Redesigning a nanobody against a bacterial EthD family reductase

The target is an EthD family reductase from bacteria, and the sequence used may be one domain of it: MIHFVAFYKHPEDVAAFDKAYWETHIPLIKKVPGLQNVAAHKFWPGKEGPAPYYMMAVLSFADKDAFKAGMKSPEMAEAGANLMSFAKGFVEFQTTETVTGA
The starting binder is a nanobody of 122 residues, numbered here sequentially along the chain: EVQLQASGGGLVQAGGSLRLSCAASGSDFFLYEVAWYRQSPGKERELVAKSLGRTTDYADSVKGRFTISNDAAKNTVDLQMNSLKPEDTAVYYCNANRLFPIIGDRSPDNVWGQGTQVTVSS

In silico complex, binder last:
């Protein structure tokens, strides 16, 4: 599986971020072709205070071809533009591949 | 790193047509929101056309005359300019805004190409 992972830094206004994310962004993401799952993971506090991130979101695709097609879709472009309207400067991405399933 | 190269400018008579092209290197345009801007002497840079997914947006002054489009084979975003007027004379710039900032990628979120001169004679 291929995972497109979003890491969200701590927003200045958590309530506004959560509203934009769950009410607008997630419905747009769910339209992306080939997307099998989206899961949001809230970080627990670290030993000396809050974790470096507030939340990470994992978008799952069956393989590289499905991932590439999803990333090239107009649905993903619309979701990305929506994200930049409320999370610009607070989000960064990495792509990962499942290498083992223990 | 993404670099943008705008081309296709030139001198044309009023009523004529030009096609501008913005070529990207270092990344594919589907990872960016792409726009064309123009700047006339002594004026502020203004939005001409913007492309995002299936959506296009145009300045009122160019609606019906200009068309923004992707050319996936060339990795370009083109601006077809028809029914040109002397008022369209300007330096035209392409602009790209990154949709998905990558961890450890130092590329800027907003990239401008060099301008291309369009001159429309009466």
């Amino acid at each position: 599986m291929i995972h497109f992972v979003a890491f969200y830094k701590h927003p200045e206004d958590v309530a506004a971020f959560d509203k934009a994310y769950w009410e607008t962004h997630i419905p747009l993401i769910k339209k992306v072709p080939g997307l099998q799952n989206v899961a949001a993971h809230k970080f627990w506090p670290g030993k000396e205070g809050p974790a470096p991130y507030y939340m990470m979101a994992v978008l799952s695709f069956a393989d590289k071809d499905a991932f590439k097609a999803g990333m090239k879709s107009p649905e993903m472009a619309e979701a990305g533009a929506n994200l930049m309207s409320f999370a610009k400067g607070f989000v960064e991405f990495q792509t990962t591949e499942t290498v083992t399933g223990a | 790193e993404v670099q943008l190269q705008a081309s296709g400018g030139g001198l044309v008579q009023a009523g004529g047509s030009l096609r501008l092209s913005c070529a990207a290197s270092g990344s594919d345009f589907f990872l960016y929101e792409v726009a064309w801007y123009r700047q006339s002497p002594g004026k502020e840079r203004e939005l001409v056309a913007k492309s995002l997914g299936r959506t296009t947006d145009y300045a009122d002054s160019v609606k019906g005359r200009f068309t923004i489009s992707n050319d996936a084979a060339k990795n370009t975003v083109d601006l077809q300019m028809n029914s040109l007027k002397p008022e369209d004379t300007a330096v035209y710039y392409c602009n790209a805004n990154r949709l998905f900032p990558i961890i450890g990628d130092r590329s800027p979120d907003n990239v401008w190409g060099q301008g291309t001169q369009v001159t429309v004679s009466s």

Every structure here is a computed model, and every statement about binding is a prediction drawn from such models, not a measurement. Each round applied its substitutions to the running best, which changed only when a variant was predicted to bind better.

The site on the target combines a helical stretch, running from Met71 to Met84, with strand residues Phe4, Phe7 and Val91 to Gln94, and Lys88 in a loop. It is largely greasy, with acidic Glu75, Glu78 and Glu92 and basic Lys88 around it. In the starting model, binder Phe100 in CDR3 sits among target Phe4, Met71, Met76, Gly80 and Phe93. Its neighbors Pro101, Ile102 and Ile103 run along the Phe93 strand, with backbone hydrogen bonds from Pro101 and Ile103 to Phe93. Leu99 and CDR2 Leu52 cover Ala77 and Ala81, CDR1 Phe30 lies on Met71 and Lys72, and CDR2 Arg54 pairs with Glu75.

Round 1 combined Arg98 to Leu with Arg106 to Gly, both in CDR3. What this pair does to binding is, by prediction, weaken it, and by a large margin, so the start was kept. Arg98 had only grazed target Met84 and Arg106 had no steady partner. The variant's model gave no dependable placement on the target, so the contacts do not explain the size of the drop.

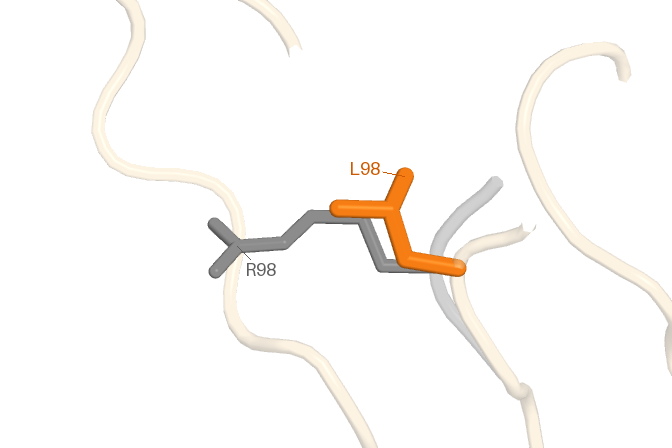
Arg98 to Leu, laid onto the earlier design's pose, with the old side chain in gray and the new one in orange; target residues would be blue, but none is close enough to be drawn. Dashes in these pictures mark polar contacts in a single prediction; some don't hold up in repeat predictions, and the text doesn't count them.

Round 2 changed two CDR3 neighbors, Pro101 to Ser and Ile102 to Thr. Affinity of the binder for the target following this pair, with the running best as reference, was predicted to decrease greatly, and the pair was dropped. Pro101 had rested on Met84 and Phe93, and Ile102 on Phe93. Both replacements are smaller or more polar, which probably suits this greasy strand poorly, though no trustworthy pose was left to show it.

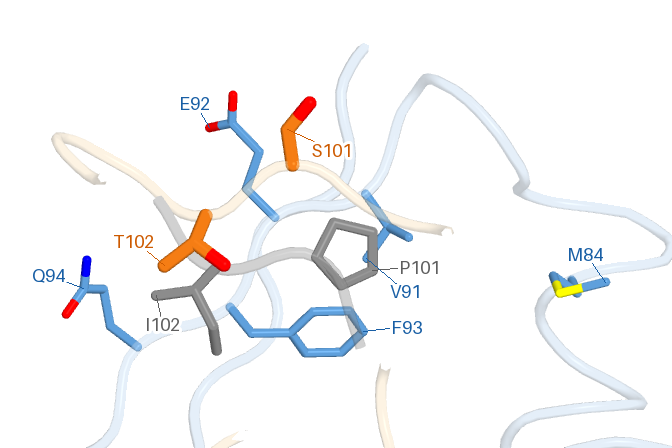
Pro101 to Ser and Ile102 to Thr, with target residues Met84, Val91, Glu92, Phe93 and Gln94.

Round 3 paired Leu52 to Met in CDR2 with Phe100 to Leu in CDR3. Applied to the running best, the pair was predicted to disfavor binding strongly, and the start stayed in place. Leu52 had covered Ala77 and Ala81, while Phe100 filled the pocket around Met76 and Phe93. Leucine is greasy but lacks the aromatic ring, which may leave that pocket underfilled. The model lost its footing on the target, so the two effects cannot be separated.

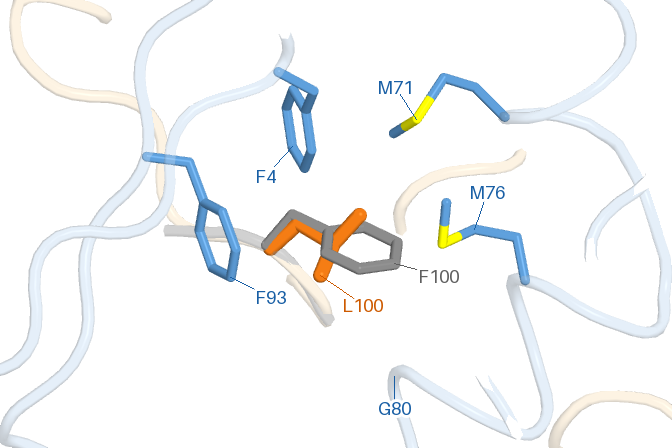
Phe100 to Leu, with target residues Phe4, Met71, Met76, Gly80 and Phe93.

Round 4 made two more CDR3 substitutions, Leu99 to Met and Ile103 to Gln. What they do to binding together is, by prediction, weaken it, and they were not carried forward. The binder shifted on the target. Met99 kept Gly80 and Ala81 but lost Ala77; Gln103 held Glu92 and its backbone bond to Phe93, and added a backbone bond to Gln94, but left Phe7. Pro101 lost both Met84 and its backbone bond to Phe93. A polar side chain in place of Ile103 is a likely contributor, since it gives up greasy contact.

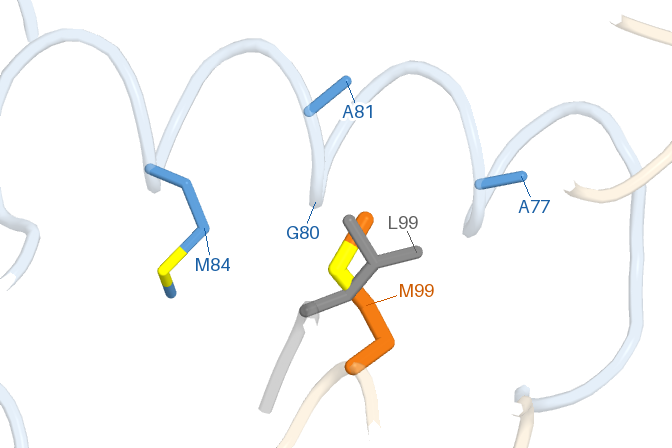
Leu99 to Met, with target residues Ala77, Gly80, Ala81 and Met84.

Round 5 joined Phe30 to Tyr in CDR1 with Arg98 to Tyr in CDR3. Affinity of the binder for the target following these substitutions, with the running best as reference, was predicted to decrease, so they were set aside. Tyr30 still covered Met71 and Lys72, and Tyr98 found no steady partner. The visible losses lay elsewhere: Leu99 came away from Ala77 and Ala81, and Pro101 from Met84. Which substitution caused them is not clear.

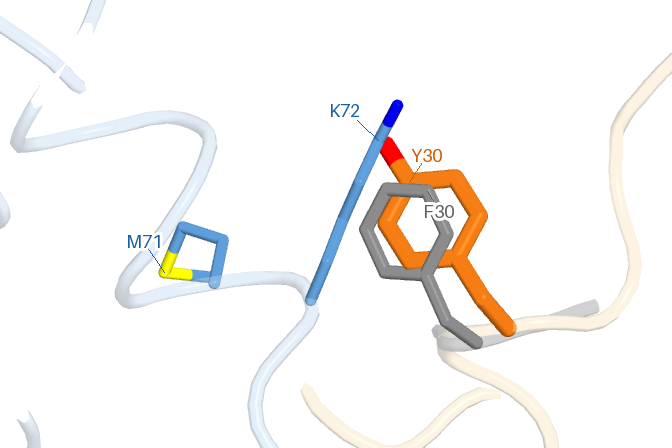
Phe30 to Tyr, with target residues Met71 and Lys72.

Round 6 tried Arg98 to Lys and Ile103 to Val, both in CDR3. Applied to the running best, this pair was predicted to be about neutral for binding, and the start remained the running best. Lys98 kept the positive charge and the same slight touch on Met84. Val103 held Glu92 and the backbone bond to Phe93 but no longer reached Phe7, probably because valine is shorter than isoleucine.

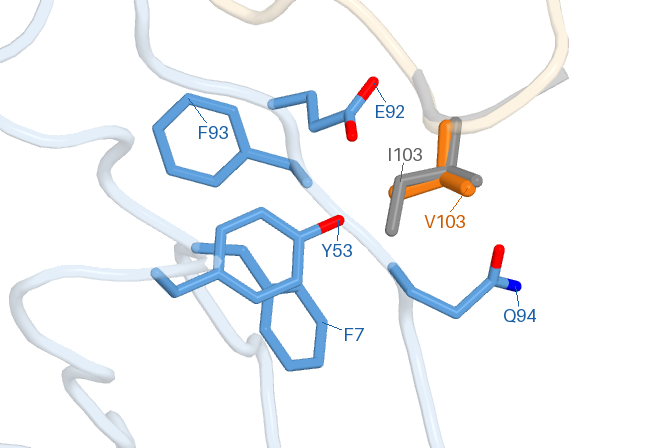
Ile103 to Val, with target residues Phe7, Tyr53, Glu92, Phe93 and Gln94.

Round 7 put Phe30 to Leu in CDR1 together with Thr55 to Tyr in CDR2. What this pair does to binding is, by prediction, weaken it, and it was rejected. Leu30 kept Lys72 but lost Met71, as might be expected of a smaller side chain without a ring. Tyr55 gained a hydrogen bond and closer packing at Glu78, where Thr55 had made only slight contact. Meanwhile Leu99 left Ala77 and Ala81 for Met84, so the new bond did not make up for the losses.

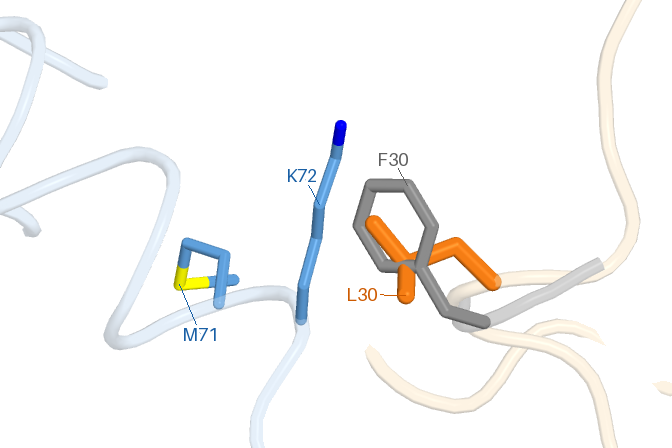
Phe30 to Leu, with target residues Met71 and Lys72.

Round 8 combined Glu33 to Val in CDR1 with Phe100 to Asn in CDR3. Affinity of the binder for the target following the pair, with the running best as reference, was predicted to decrease greatly, and the start was retained. Glu33 had only brushed Ala81, whereas Phe100 was buried among greasy residues. A polar asparagine there is a plausible cause, but the variant had no reliable pose and the substitutions came together.

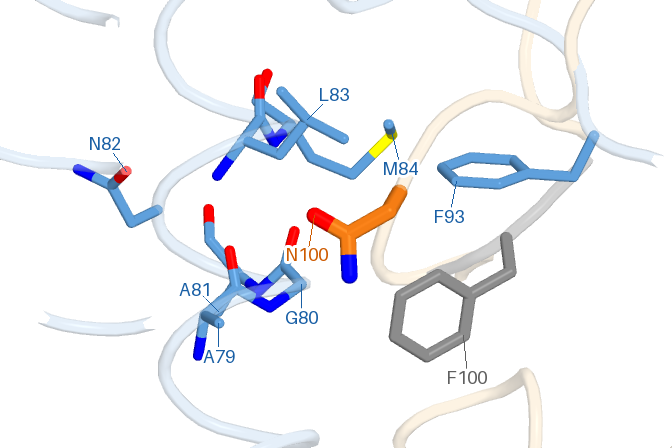
Phe100 to Asn, laid onto the earlier design's pose, with target residues Ala79, Gly80, Ala81, Asn82, Leu83, Met84 and Phe93.

Round 9 changed Arg54 to Lys in CDR2 and Pro101 to Leu in CDR3. Applied to the running best, the pair was predicted to disfavor binding strongly, and it was discarded. Lysine keeps the positive charge that Arg54 used against Glu75, and leucine keeps a greasy side chain at 101, so neither loss is obvious from chemistry alone. No settled pose emerged to say more.

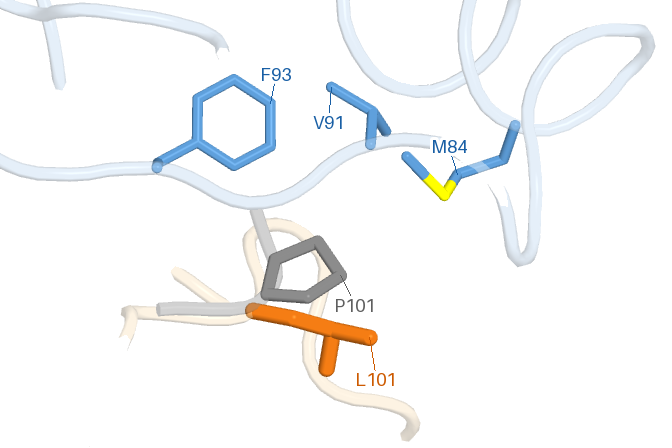
Pro101 to Leu, with target residues Met84, Val91 and Phe93.

Round 10 tested Ile103 to Arg and Ser107 to Asp, both in CDR3. What they do to binding is, by prediction, weaken it, so the start held. Arg103 formed a salt bridge with Glu92, a hydrogen bond to Tyr53 and an extra backbone bond to Gln94, while Asp107 touched nothing steadily. Against those gains, position 103 lost Phe7, Leu99 lost Ala81 and Pro101 lost Met84. The polar gains apparently did not repay the greasy contact given up.

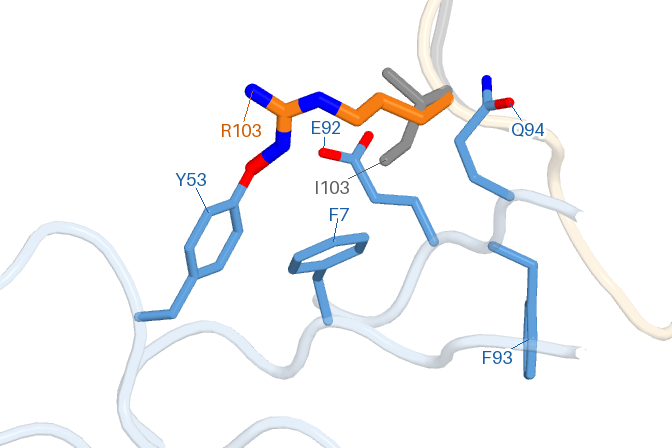
Ile103 to Arg, with target residues Phe7, Tyr53, Glu92, Phe93 and Gln94.

Round 11 brought in Asn97 to Asp and Leu99 to Ala, both in CDR3. Affinity of the binder for the target following this pair, with the running best as reference, was predicted to increase, and the variant became the new running best. Asn97 had no steady partner; Asp97 formed a salt bridge with Lys88, an opposite charge, and packed against Met84. Ala99 lost Ala77 and Ala81 but kept Gly80 and met Met84. The new salt bridge is the likeliest source of the gain, though the pair was tested only as a unit.

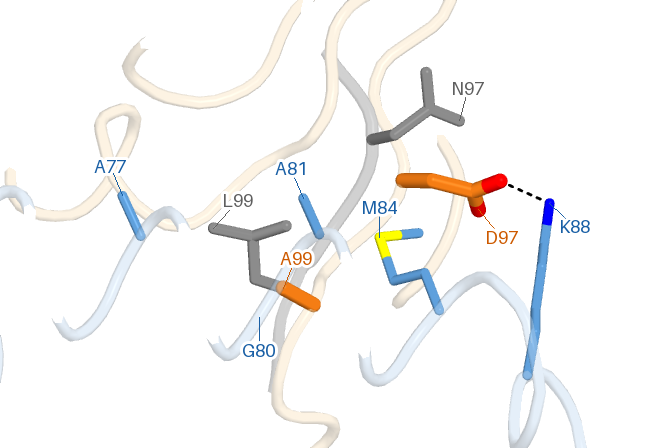
Leu99 to Ala and Asn97 to Asp, with target residues Ala77, Gly80, Ala81, Met84 and Lys88.

Round 12 worked on the same two positions in the new running best, with Asp97 to Asn and Ala99 to Lys. Applied to the running best, these substitutions were predicted to disfavor binding strongly, and the round 11 design stayed. The first removes the charge facing Lys88, and the second puts a charged side chain where a small greasy one had met Gly80 and Met84. Either could hurt, and with no dependable pose they cannot be told apart.

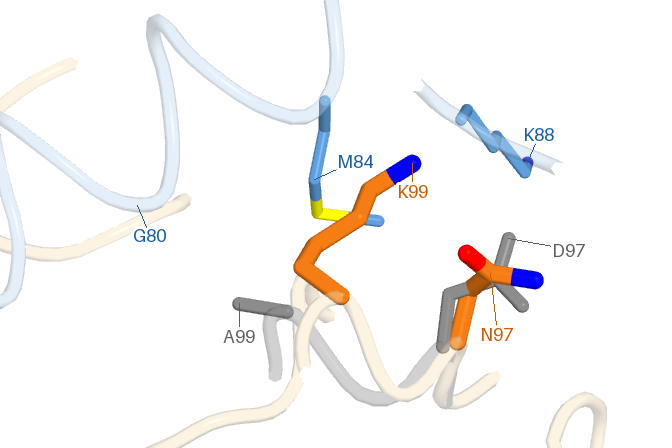
Ala99 to Lys and Asp97 to Asn, laid onto the earlier design's pose, with target residues Gly80, Met84 and Lys88.

Round 13 joined Arg54 to Phe in CDR2 with Phe100 to Trp in CDR3. What the pair does to binding is, by prediction, weaken it greatly, and it was dropped. In the running best, Arg54 paired with Glu78, a bond phenylalanine cannot make. Tryptophan is aromatic but larger than Phe100, and may not fit the same pocket. The model offered no firm pose to test either idea.

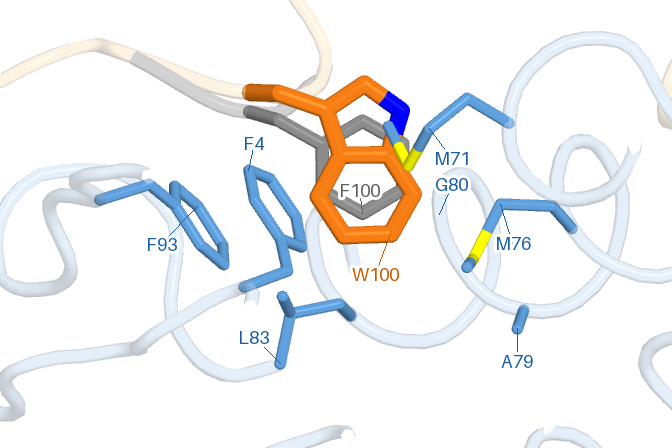
Phe100 to Trp, with target residues Phe4, Met71, Met76, Ala79, Gly80, Leu83 and Phe93.

Round 14 changed Leu52 to Val in CDR2 and Ala99 to Leu in CDR3, the latter restoring the starting residue. Affinity of the binder for the target following the pair, with the running best as reference, was predicted to increase, and this variant took over as the running best. Val52 kept Ala77 and Ala81, and Leu99 covered the same two alanines again. Arg54 regained Pro74 and a salt bridge with Glu75, and its backbone bonded to Glu78. Contacts from Leu31 to Met71 and Glu33 to Met84 were lost. Better greasy cover over the alanines may explain the gain, but the two substitutions were not separated.

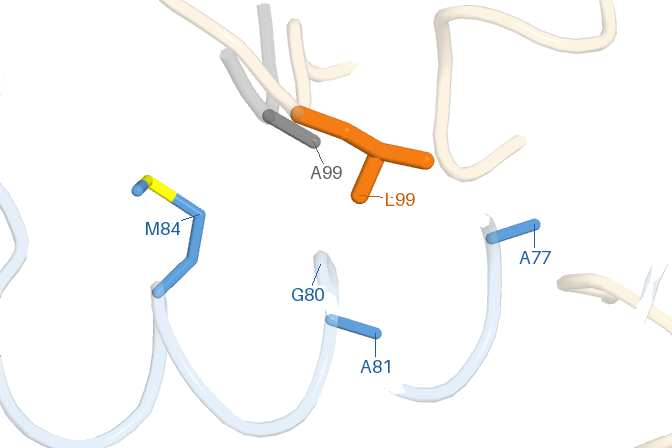
Ala99 to Leu, with target residues Ala77, Gly80, Ala81 and Met84.

Round 15 paired Thr55 to Ser in CDR2 with Pro101 to Ser in CDR3. Applied to the running best, the pair was predicted to disfavor binding strongly, and round 14's design was kept. Thr55 had bonded to Glu78 through both backbone and side chain, and serine retains the hydroxyl. Losing Pro101's greasy surface against Met84 and Phe93 therefore seems the likelier problem, though no clear pose confirmed it.

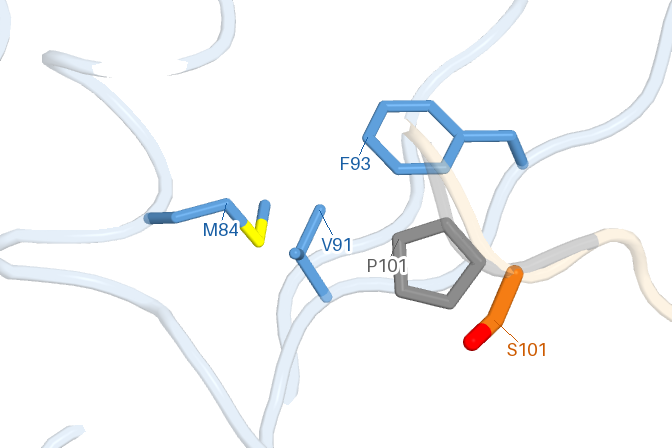
Pro101 to Ser, with target residues Met84, Val91 and Phe93.

Round 16 tried Leu31 to Phe in CDR1 with Ile103 to Val in CDR3. What these substitutions do to binding is, by prediction, weaken it, and they were not kept. Phe31 packed firmly on Met71, which Leu31 had only touched, but neighboring Phe30 lost that same residue. Val103 kept all of Ile103's contacts. The new aromatic ring seems to have displaced a contact rather than added one, which may not account for the whole drop.

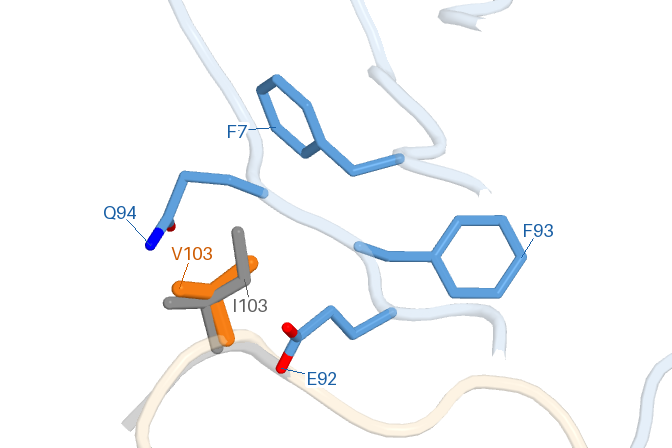
Ile103 to Val, with target residues Phe7, Glu92, Phe93 and Gln94.

The overall best is therefore the round 14 design, which differs from the start only by Leu52 to Val and Asn97 to Asp. It was predicted to bind far better than the start, with moderate confidence in its modeled interface: EVQLQASGGGLVQAGGSLRLSCAASGSDFFLYEVAWYRQSPGKERELVAKSVGRTTDYADSVKGRFTISNDAAKNTVDLQMNSLKPEDTAVYYCNADRLFPIIGDRSPDNVWGQGTQVTVSS

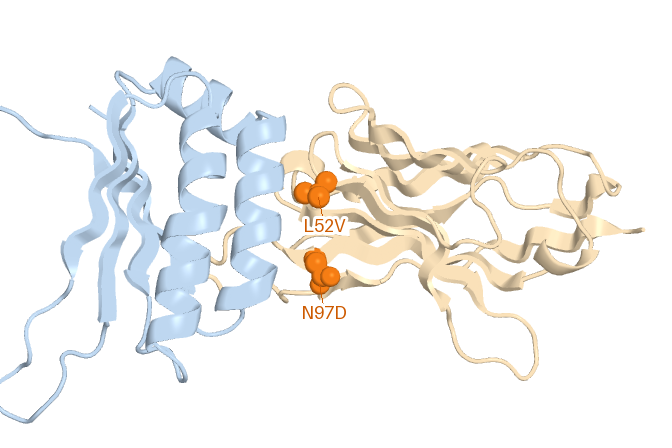
The whole final complex, with the target in pale blue, the binder in pale orange, and the side chains that differ from the start as orange spheres.

For this target, the predictions favor a greasy CDR3 core with charges placed at its edges. Phenylalanine at 100 is the safest choice for the Met71, Met76 and Phe93 pocket: Leu, Asn and Trp all came with large predicted losses, though always beside a second substitution. Proline at 101 looks similarly demanding, since Ser and Leu fared as badly, again in pairs. At 103, a branched greasy residue is favored; Val was neutral in one pair and part of a weaker one in another, while Gln and Arg appeared only in weaker variants. Position 99 should meet the alanines with a greasy side chain. Leu is in the final design and Ala was tolerated beside Asp97, while Lys came with a large loss.

Around that core, the predictions favor an acid at 97 to face Lys88, an arginine at 54 to face Glu75 and Glu78, and a compact greasy residue at 52, where Val did well. Phenylalanine at 30 suits Met71 and Lys72 better than the alternatives tried, and threonine at 55 bonds well to Glu78. What to avoid is polar or charged side chains in the greasy center, and new polar bonds bought by giving up packing there. Because every round changed two residues, these preferences are strongest where several different pairs agree, as at 100 and 101, and more tentative elsewhere.